User: An exposed phenylalanine on a β-strand marks this site on the periplasmic component of a mercuric transport protein from Alphaproteobacteria. The binder is a nanobody, and both chains are numbered sequentially.

Target: MKSLLYATVSAIYLLAPGAVFAAEKTVRIEVTGLFCASCPYIAAKAITSVKSAKITDGFYDADRELAQFVVQFDDEVTTVQAIVQSPVEYGYPTTIVEQPPEKS

Starting nanobody: QVQLVESGGGSVQAGGSLRLSCAASGNTANVWVMGWFRQAPGKEREGVAALNRITRDTYYADSVKGRFTVSLDNAKNTVYLQMNSLKPEDTALYYCAAALRFNARGVLRPESYDYWGQGTQVTVSA

Here is the predicted structure of the unmutated complex.
Amino acid sequence: MKSLLYATVSAIYLLAPGAVFAAEKTVRIEVTGLFCASCPYIAAKAITSVKSAKITDGFYDADRELAQFVVQFDDEVTTVQAIVQSPVEYGYPTTIVEQPPEKS
Amino acid sequence: QVQLVESGGGSVQAGGSLRLSCAASGNTANVWVMGWFRQAPGKEREGVAALNRITRDTYYADSVKGRFTVSLDNAKNTVYLQMNSLKPEDTALYYCAAALRFNARGVLRPESYDYWGQGTQVTVSA
């Protein structure tokens, strides 16, 4: 009696996609003052120390002493302001280049 | 301009281990990602492992997880691929690659990489 339960398990798996949460927001920030070899690592560590924040894209330009980071975050957990302030607290000026639409 | 030189390839029996090295030279300050790729005869080049130099995160193809480890020696500008429990299916020409931009979705895709080494052959006999 092994075939009867097989079909019901398959149907349950097909309904699970609704649990995938794609509400993460992104912001692009520019961090300057990156004059040393370890500076971009310190800035990245500051950013990723913010709850939910992950760096998903970016570049570092040593000649211009700046980097841009694309930061994915959960706006129920943290804010763009917290992300922007994280490198500033280590002495690295930071500005927003692109941010998500605001919720109303 | 970045130059990449692989070494450490060779022949080994299945179950054996090899460690590949990739020495980076030139203007390496802007290199965000170092990656390992491989190409078997008659197949397309595929991503194996990668390391983000800025965040220190590592990435692996499913086929090598638990067997391969990528690591970095910043002092030597050298990235390593430790390959354990080798299988005949791992036989390929292995390439080191470097990228100036990080893209998490494309970290194991060849199109995301700007500089390439010449490759080092790994052969795993049954």

How do they meet?

Advisor: All structures and binding effects here are computed, with none measured. That phenylalanine, target Phe59, touches binder Trp32 in CDR1 and Arg101 in CDR3. CDR3 forms backbone hydrogen bonds with target Thr56 and Gly58, while CDR2 rests on the helix carrying Pro40 and Tyr41. Each round compares a mutation with the best design so far, the reference.

User: Binder Thr55 in CDR2 grazes target Ala44 and Ile55. What does T55S do to affinity?

Advisor: It is predicted to reduce it. Serine only brushes target Tyr41 and Ala44, so the missing methyl group probably costs a little nonpolar contact.

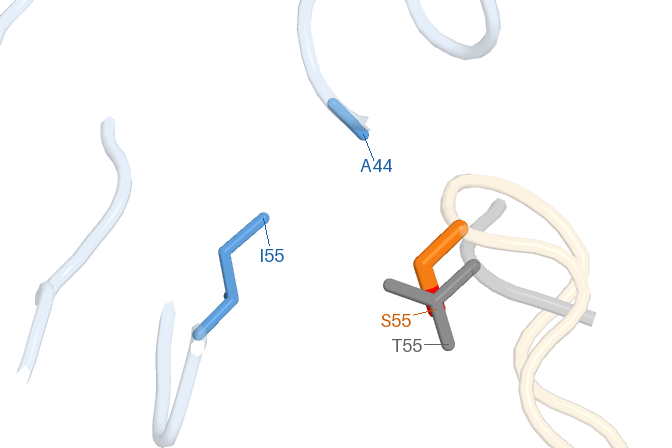
T55S near target Ala44 and Ile55, with the old side chain gray, the new one orange and target residues blue. The close-ups each come from a single predicted structure, whose polar contacts are dashed; the text goes by what most predictions agree on, which may be fewer bonds.

User: Binder Asn30 in CDR1 hydrogen-bonds to the backbone of target Ala62. Would N30L be preferred over the reference?

Advisor: No, the reference is expected to bind better. The variant has no reliable pose, but leucine's side chain cannot make that hydrogen bond, which may explain the loss.

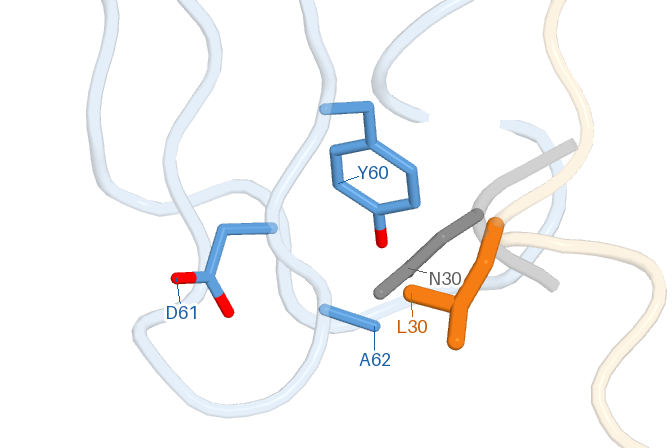
N30L beside target Tyr60, Asp61 and Ala62.

User: Binder Ile54 in CDR2 rests against target Pro40. Explain what I54V does to binding.

Advisor: It leaves predicted binding essentially unchanged. Valine still reaches Pro40, so isoleucine's extra carbon seems dispensable.

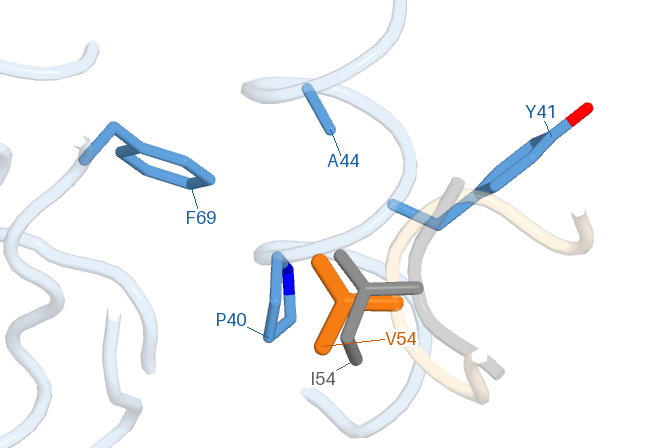
I54V with target Pro40, Tyr41, Ala44 and Phe69.

User: Back at binder Thr55, which skims target Ala44 and Ile55, how well does the nanobody bind after T55Y?

Advisor: Less well, by prediction. Its placement is uncertain, though a large aromatic ring may be hard to accommodate here.

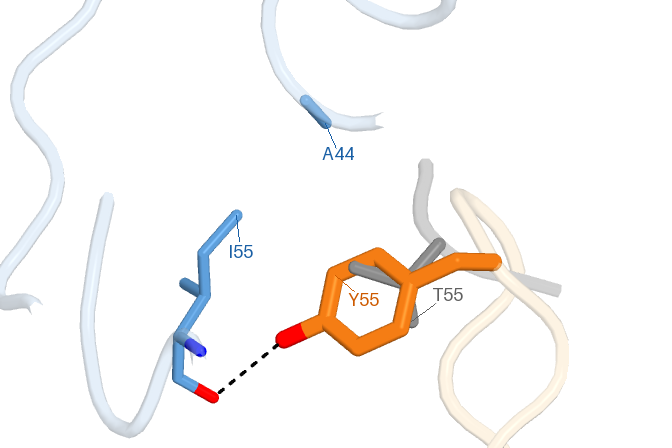
T55Y near target Ala44 and Ile55.

User: What does N30F do to affinity, replacing the binder asparagine bonded to target Ala62?

Advisor: Predicted affinity falls sharply, and no dependable pose emerges. Phenylalanine presumably both forfeits the hydrogen bond and crowds the target loop.

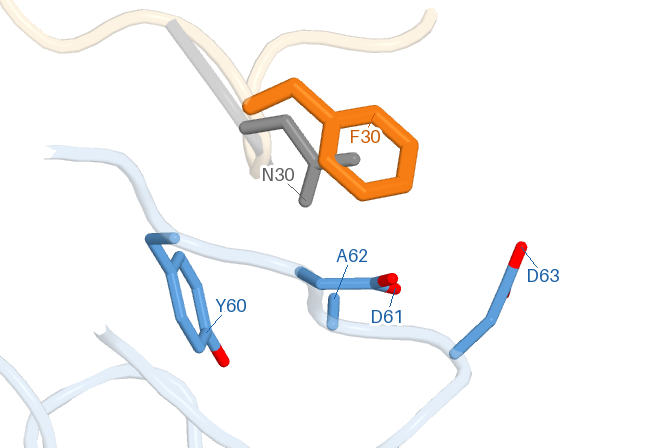
N30F beside target Tyr60, Asp61, Ala62 and Asp63.

User: Binder Phe102 in CDR3 lies across target Ile55, Thr56 and Asp57, with a backbone hydrogen bond to Gly58. Would F102K be preferred?

Advisor: No, the reference is predicted to bind far better. The variant cannot be placed with confidence. A flexible, charged chain is probably a poor substitute for a flat ring covering the strand.

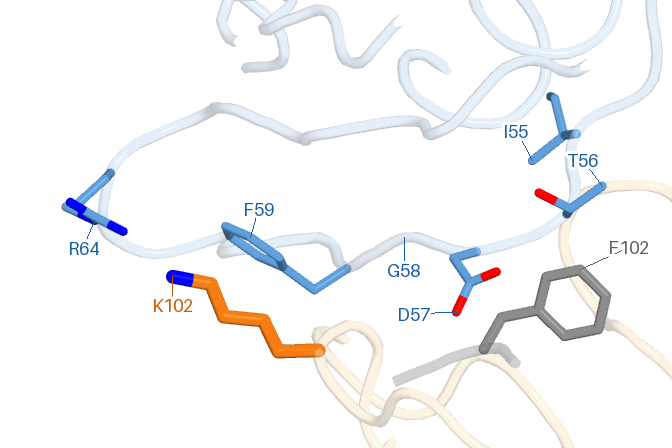
F102K laid onto the earlier design's pose, with target Ile55 through Phe59 and Arg64.

User: Binder Asn103 in CDR3 makes only glancing contact with target Thr56 and Asp57. Explain the effect of N103E.

Advisor: Computed binding stays about the same. Glutamate hardly engages those residues either, which may be why its negative charge is tolerated near Asp57.

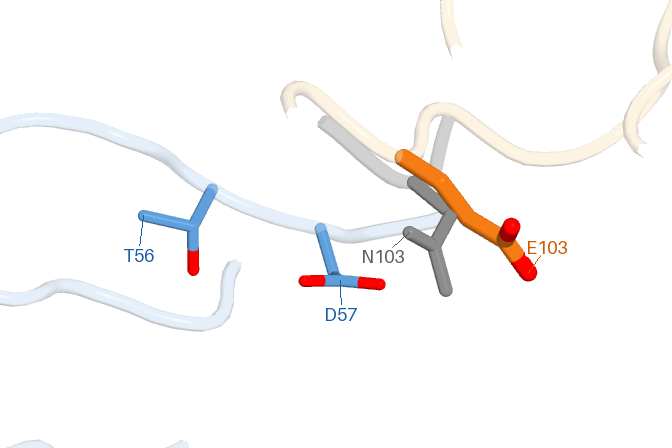
N103E near target Thr56 and Asp57.

User: And after N103S, at that same loose contact with target Thr56 and Asp57, how well does it bind?

Advisor: Better, by prediction, so N103S enters the reference. Serine hydrogen-bonds to Asp57, and a short hydroxyl side chain probably fits against that residue more closely.

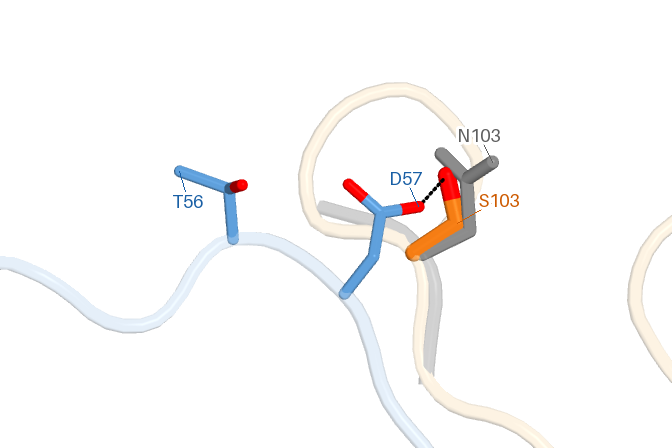
N103S near target Thr56 and Asp57.

User: Binder Arg101 leans on target Phe59 and sits near the like-charged target Arg28. What does R101P do to affinity?

Advisor: It greatly reduces predicted affinity, leaving no trustworthy pose. Proline restricts the backbone and may distort CDR3 just where it pairs with the target strand.

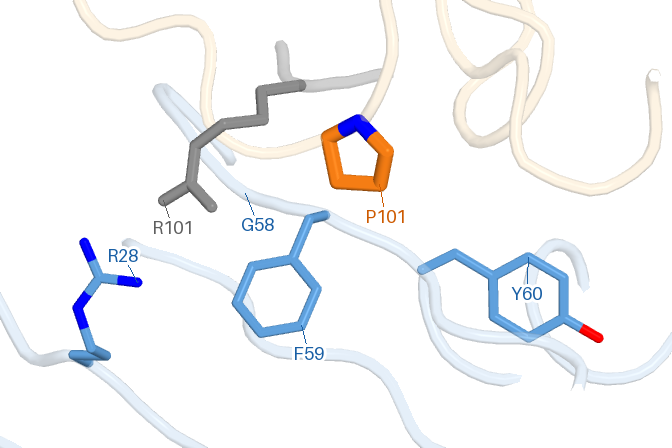
R101P laid onto the earlier design's pose, with target Arg28, Gly58, Phe59 and Tyr60.

User: Would I54L, changing the binder isoleucine against target Pro40, be preferred?

Advisor: No, the reference is expected to bind better. Leucine also touches Pro40, so the contacts don't explain it. Branching next to the backbone, which isoleucine and valine share, may matter.

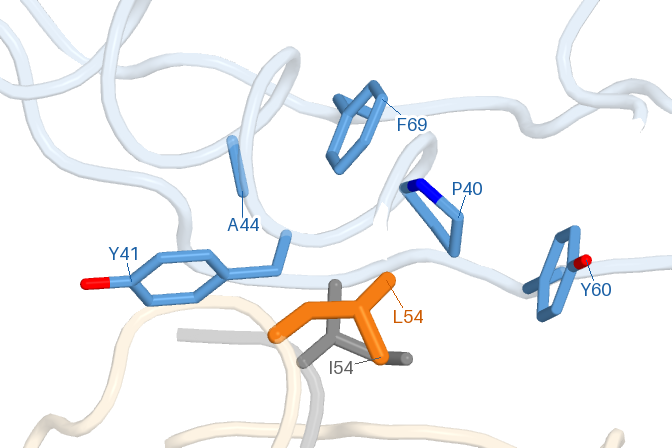
I54L with target Pro40, Tyr41, Ala44, Tyr60 and Phe69.

User: Explain what F102L does, given that binder Phe102 covers target Ile55 through Asp57 and bonds to Gly58.

Advisor: It impairs predicted binding. Leucine keeps those contacts, but binder Ser103 loses its hydrogen bond to Asp57. The ring may offer broader coverage and help position its neighbor.

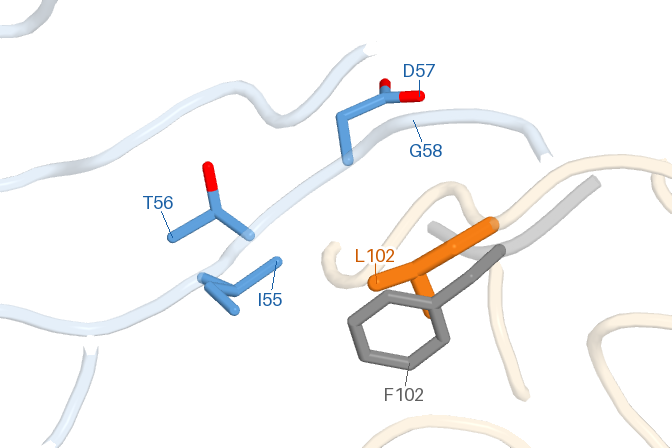
F102L against target Ile55, Thr56, Asp57 and Gly58.

User: Binder Thr55 still only grazes target Ala44 and Ile55. After T55L, how well does the nanobody bind?

Advisor: It is predicted to bind better, and T55L is carried forward. Leucine settles against target Ile55, probably adding useful hydrophobic contact. Binder Phe102 loses its own contact with Ile55, and binder Arg101 is no longer close to target Arg28, which may ease repulsion.

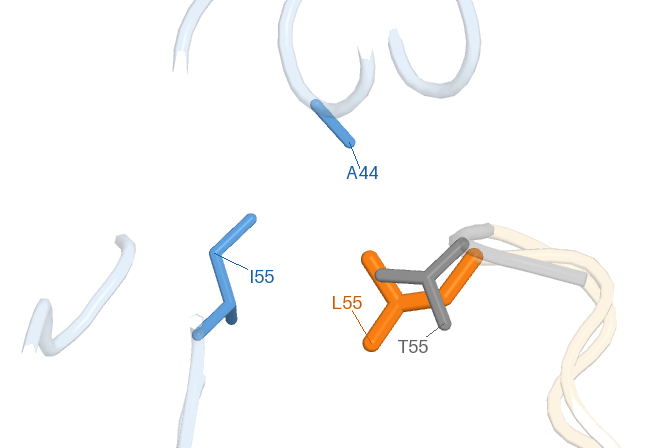
T55L near target Ala44 and Ile55.

User: Binder Leu100 in CDR3 scarcely reaches target Phe59. What does L100E do to affinity?

Advisor: It leaves modelled affinity about where it is. Glutamate only skims target Gly58 and Phe59, suggesting a peripheral position.

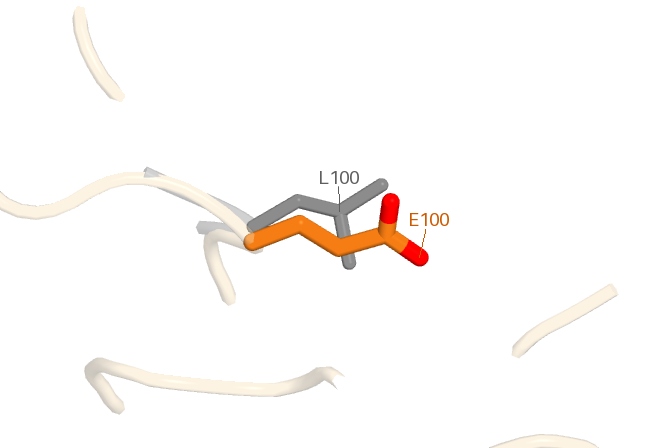
L100E, with no target residue close enough to be drawn.

User: Binder Trp32 now sits against target Gly58, Phe59, Tyr60 and Phe69. Would W32F be preferred?

Advisor: Yes, it is predicted to bind far better and becomes the reference. Phenylalanine keeps Gly58, Phe59 and Phe69 but gives up Tyr60, while binder Phe102 regains target Ile55. The smaller ring may let the loops seat more snugly, though the contacts alone don't explain so large a gain.

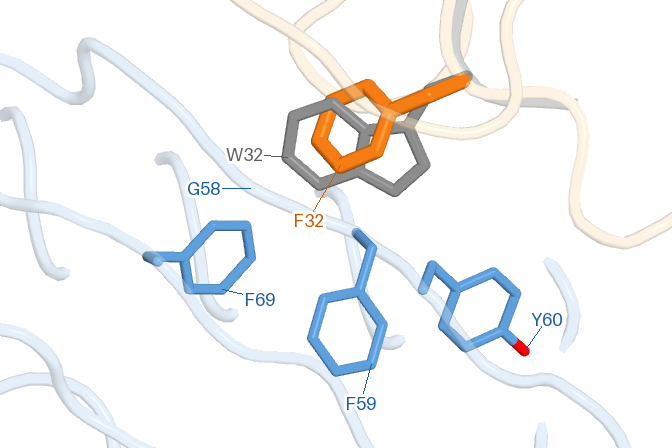
W32F against target Gly58, Phe59, Tyr60 and Phe69.

User: Binder Phe102 again spans target Ile55 through Asp57 and bonds to Gly58. Explain the effect of F102H.

Advisor: It weakens computed binding. Histidine retains the backbone bond and the Asp57 contact but loses Ile55 and Thr56. Its smaller, more polar ring probably covers the strand less well.

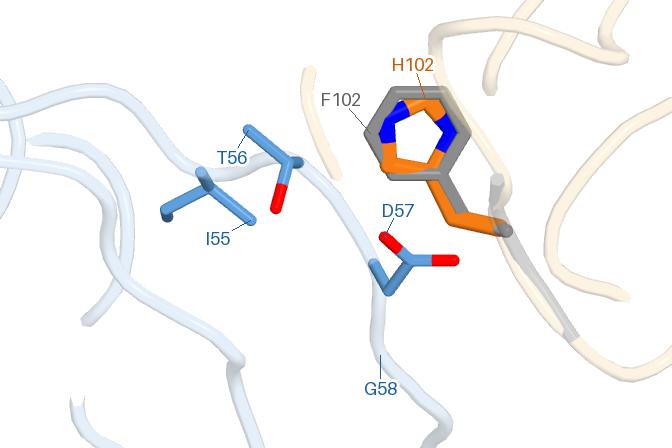
F102H against target Ile55, Thr56, Asp57 and Gly58.

User: Binder Arg101 still leans on target Phe59. After R101K, how well does it bind?

Advisor: About as well, by prediction, so arginine stays. Lysine only brushes target Gly58 and Phe59, suggesting that arginine's packing is not essential and that proline's problem lies in the backbone.

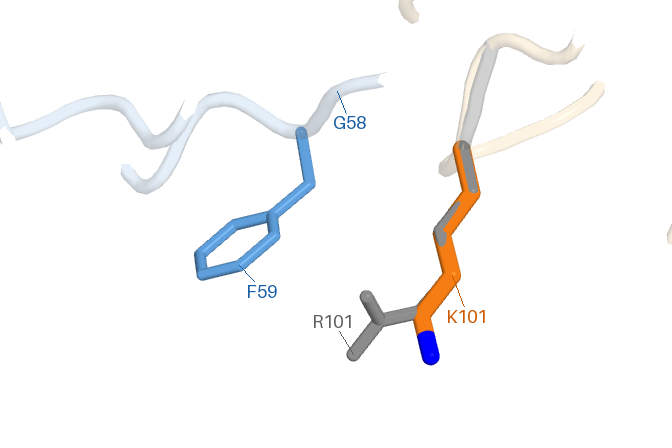
R101K near target Gly58 and Phe59.

User: Binder Leu55 rests on target Ile55. What does L55F do to affinity?

Advisor: It lowers predicted affinity. The ring reaches target Ala44, Ile55 and Phe69, but binder Phe102 loses Ile55. The added bulk may disturb the neighboring fit, consistent with the tyrosine result.

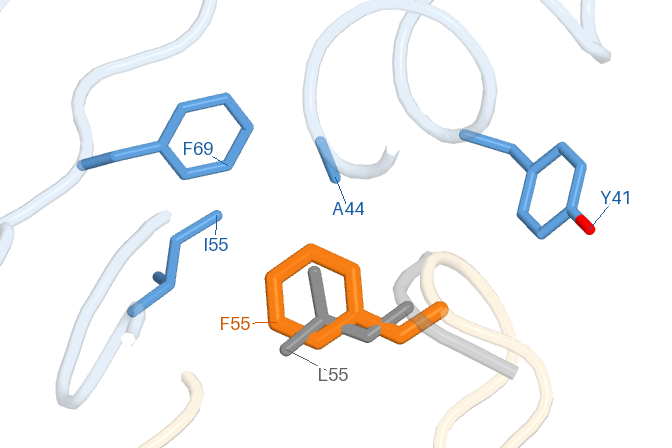
L55F with target Tyr41, Ala44, Ile55 and Phe69.

User: Binder Ser103 hydrogen-bonds to target Asp57. Would S103T be preferred?

Advisor: No, neither is expected to bind better, and serine stays. Threonine presses against Asp57 without the hydrogen bond, so a close fit may count as much as the bond itself.

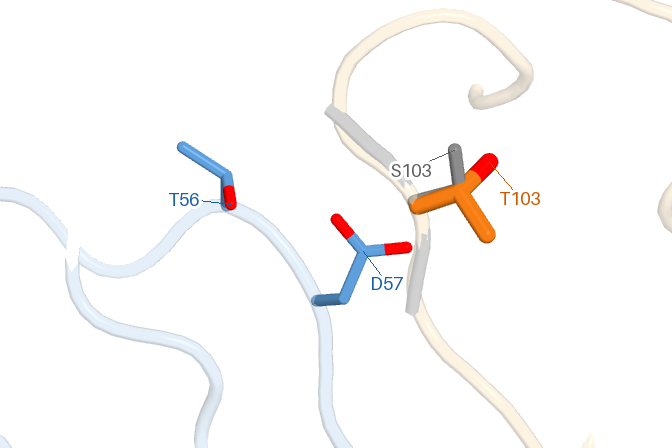
S103T near target Thr56 and Asp57.

User: Binder Asn30 retains its hydrogen bond to the backbone of target Ala62. Explain what N30I does.

Advisor: It impairs predicted binding. Isoleucine makes only faint contact with target Tyr60, Asp61 and Ala62. As with leucine and phenylalanine, losing the polar side chain is the likely cause.

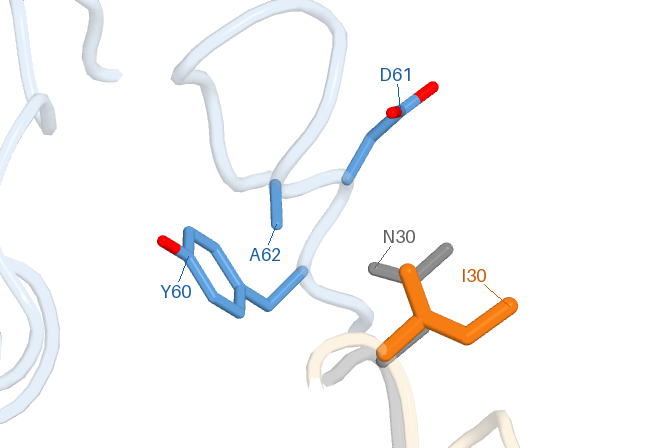
N30I beside target Tyr60, Asp61 and Ala62.

User: Which design comes out best overall?

Advisor: W32F/T55L/N103S, which has a confidently modelled interface and is predicted to bind far better than the starting nanobody.

Its sequence: QVQLVESGGGSVQAGGSLRLSCAASGNTANVFVMGWFRQAPGKEREGVAALNRILRDTYYADSVKGRFTVSLDNAKNTVYLQMNSLKPEDTALYYCAAALRFSARGVLRPESYDYWGQGTQVTVSA

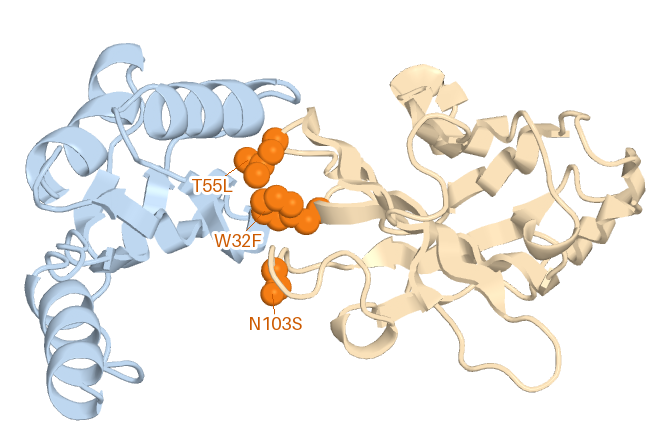
The whole final complex, with the target pale blue, the binder pale orange and side chains that differ from the start as orange spheres.

User: What does this target want from a binder?

Advisor: The predictions favor well-fitted hydrophobic side chains along the strand from target Ile55 to Phe59. On the binder, that means phenylalanine at 32 against Gly58, Phe59 and Phe69, phenylalanine at 102 across Ile55 through Asp57, and leucine at 55 on Ile55. Isoleucine or valine at 54 suits target Pro40.

They also favor polar contacts around that core: binder Asn30 bonded to target Ala62, and serine or threonine at binder 103 against target Asp57. The backbones of binder Phe102 and Ala104 pair with the strand in the best design, though Ala104 is never varied. Binder position 100 tolerates glutamate, and 101 accepts arginine or lysine.

The predictions argue against hydrophobic replacements at binder 30, tryptophan at 32, leucine at 54, serine or aromatic rings at 55, proline at 101, and lysine, leucine or histidine at 102. At 32 and 55, the side chain that fits is favored over the one that touches more of the target.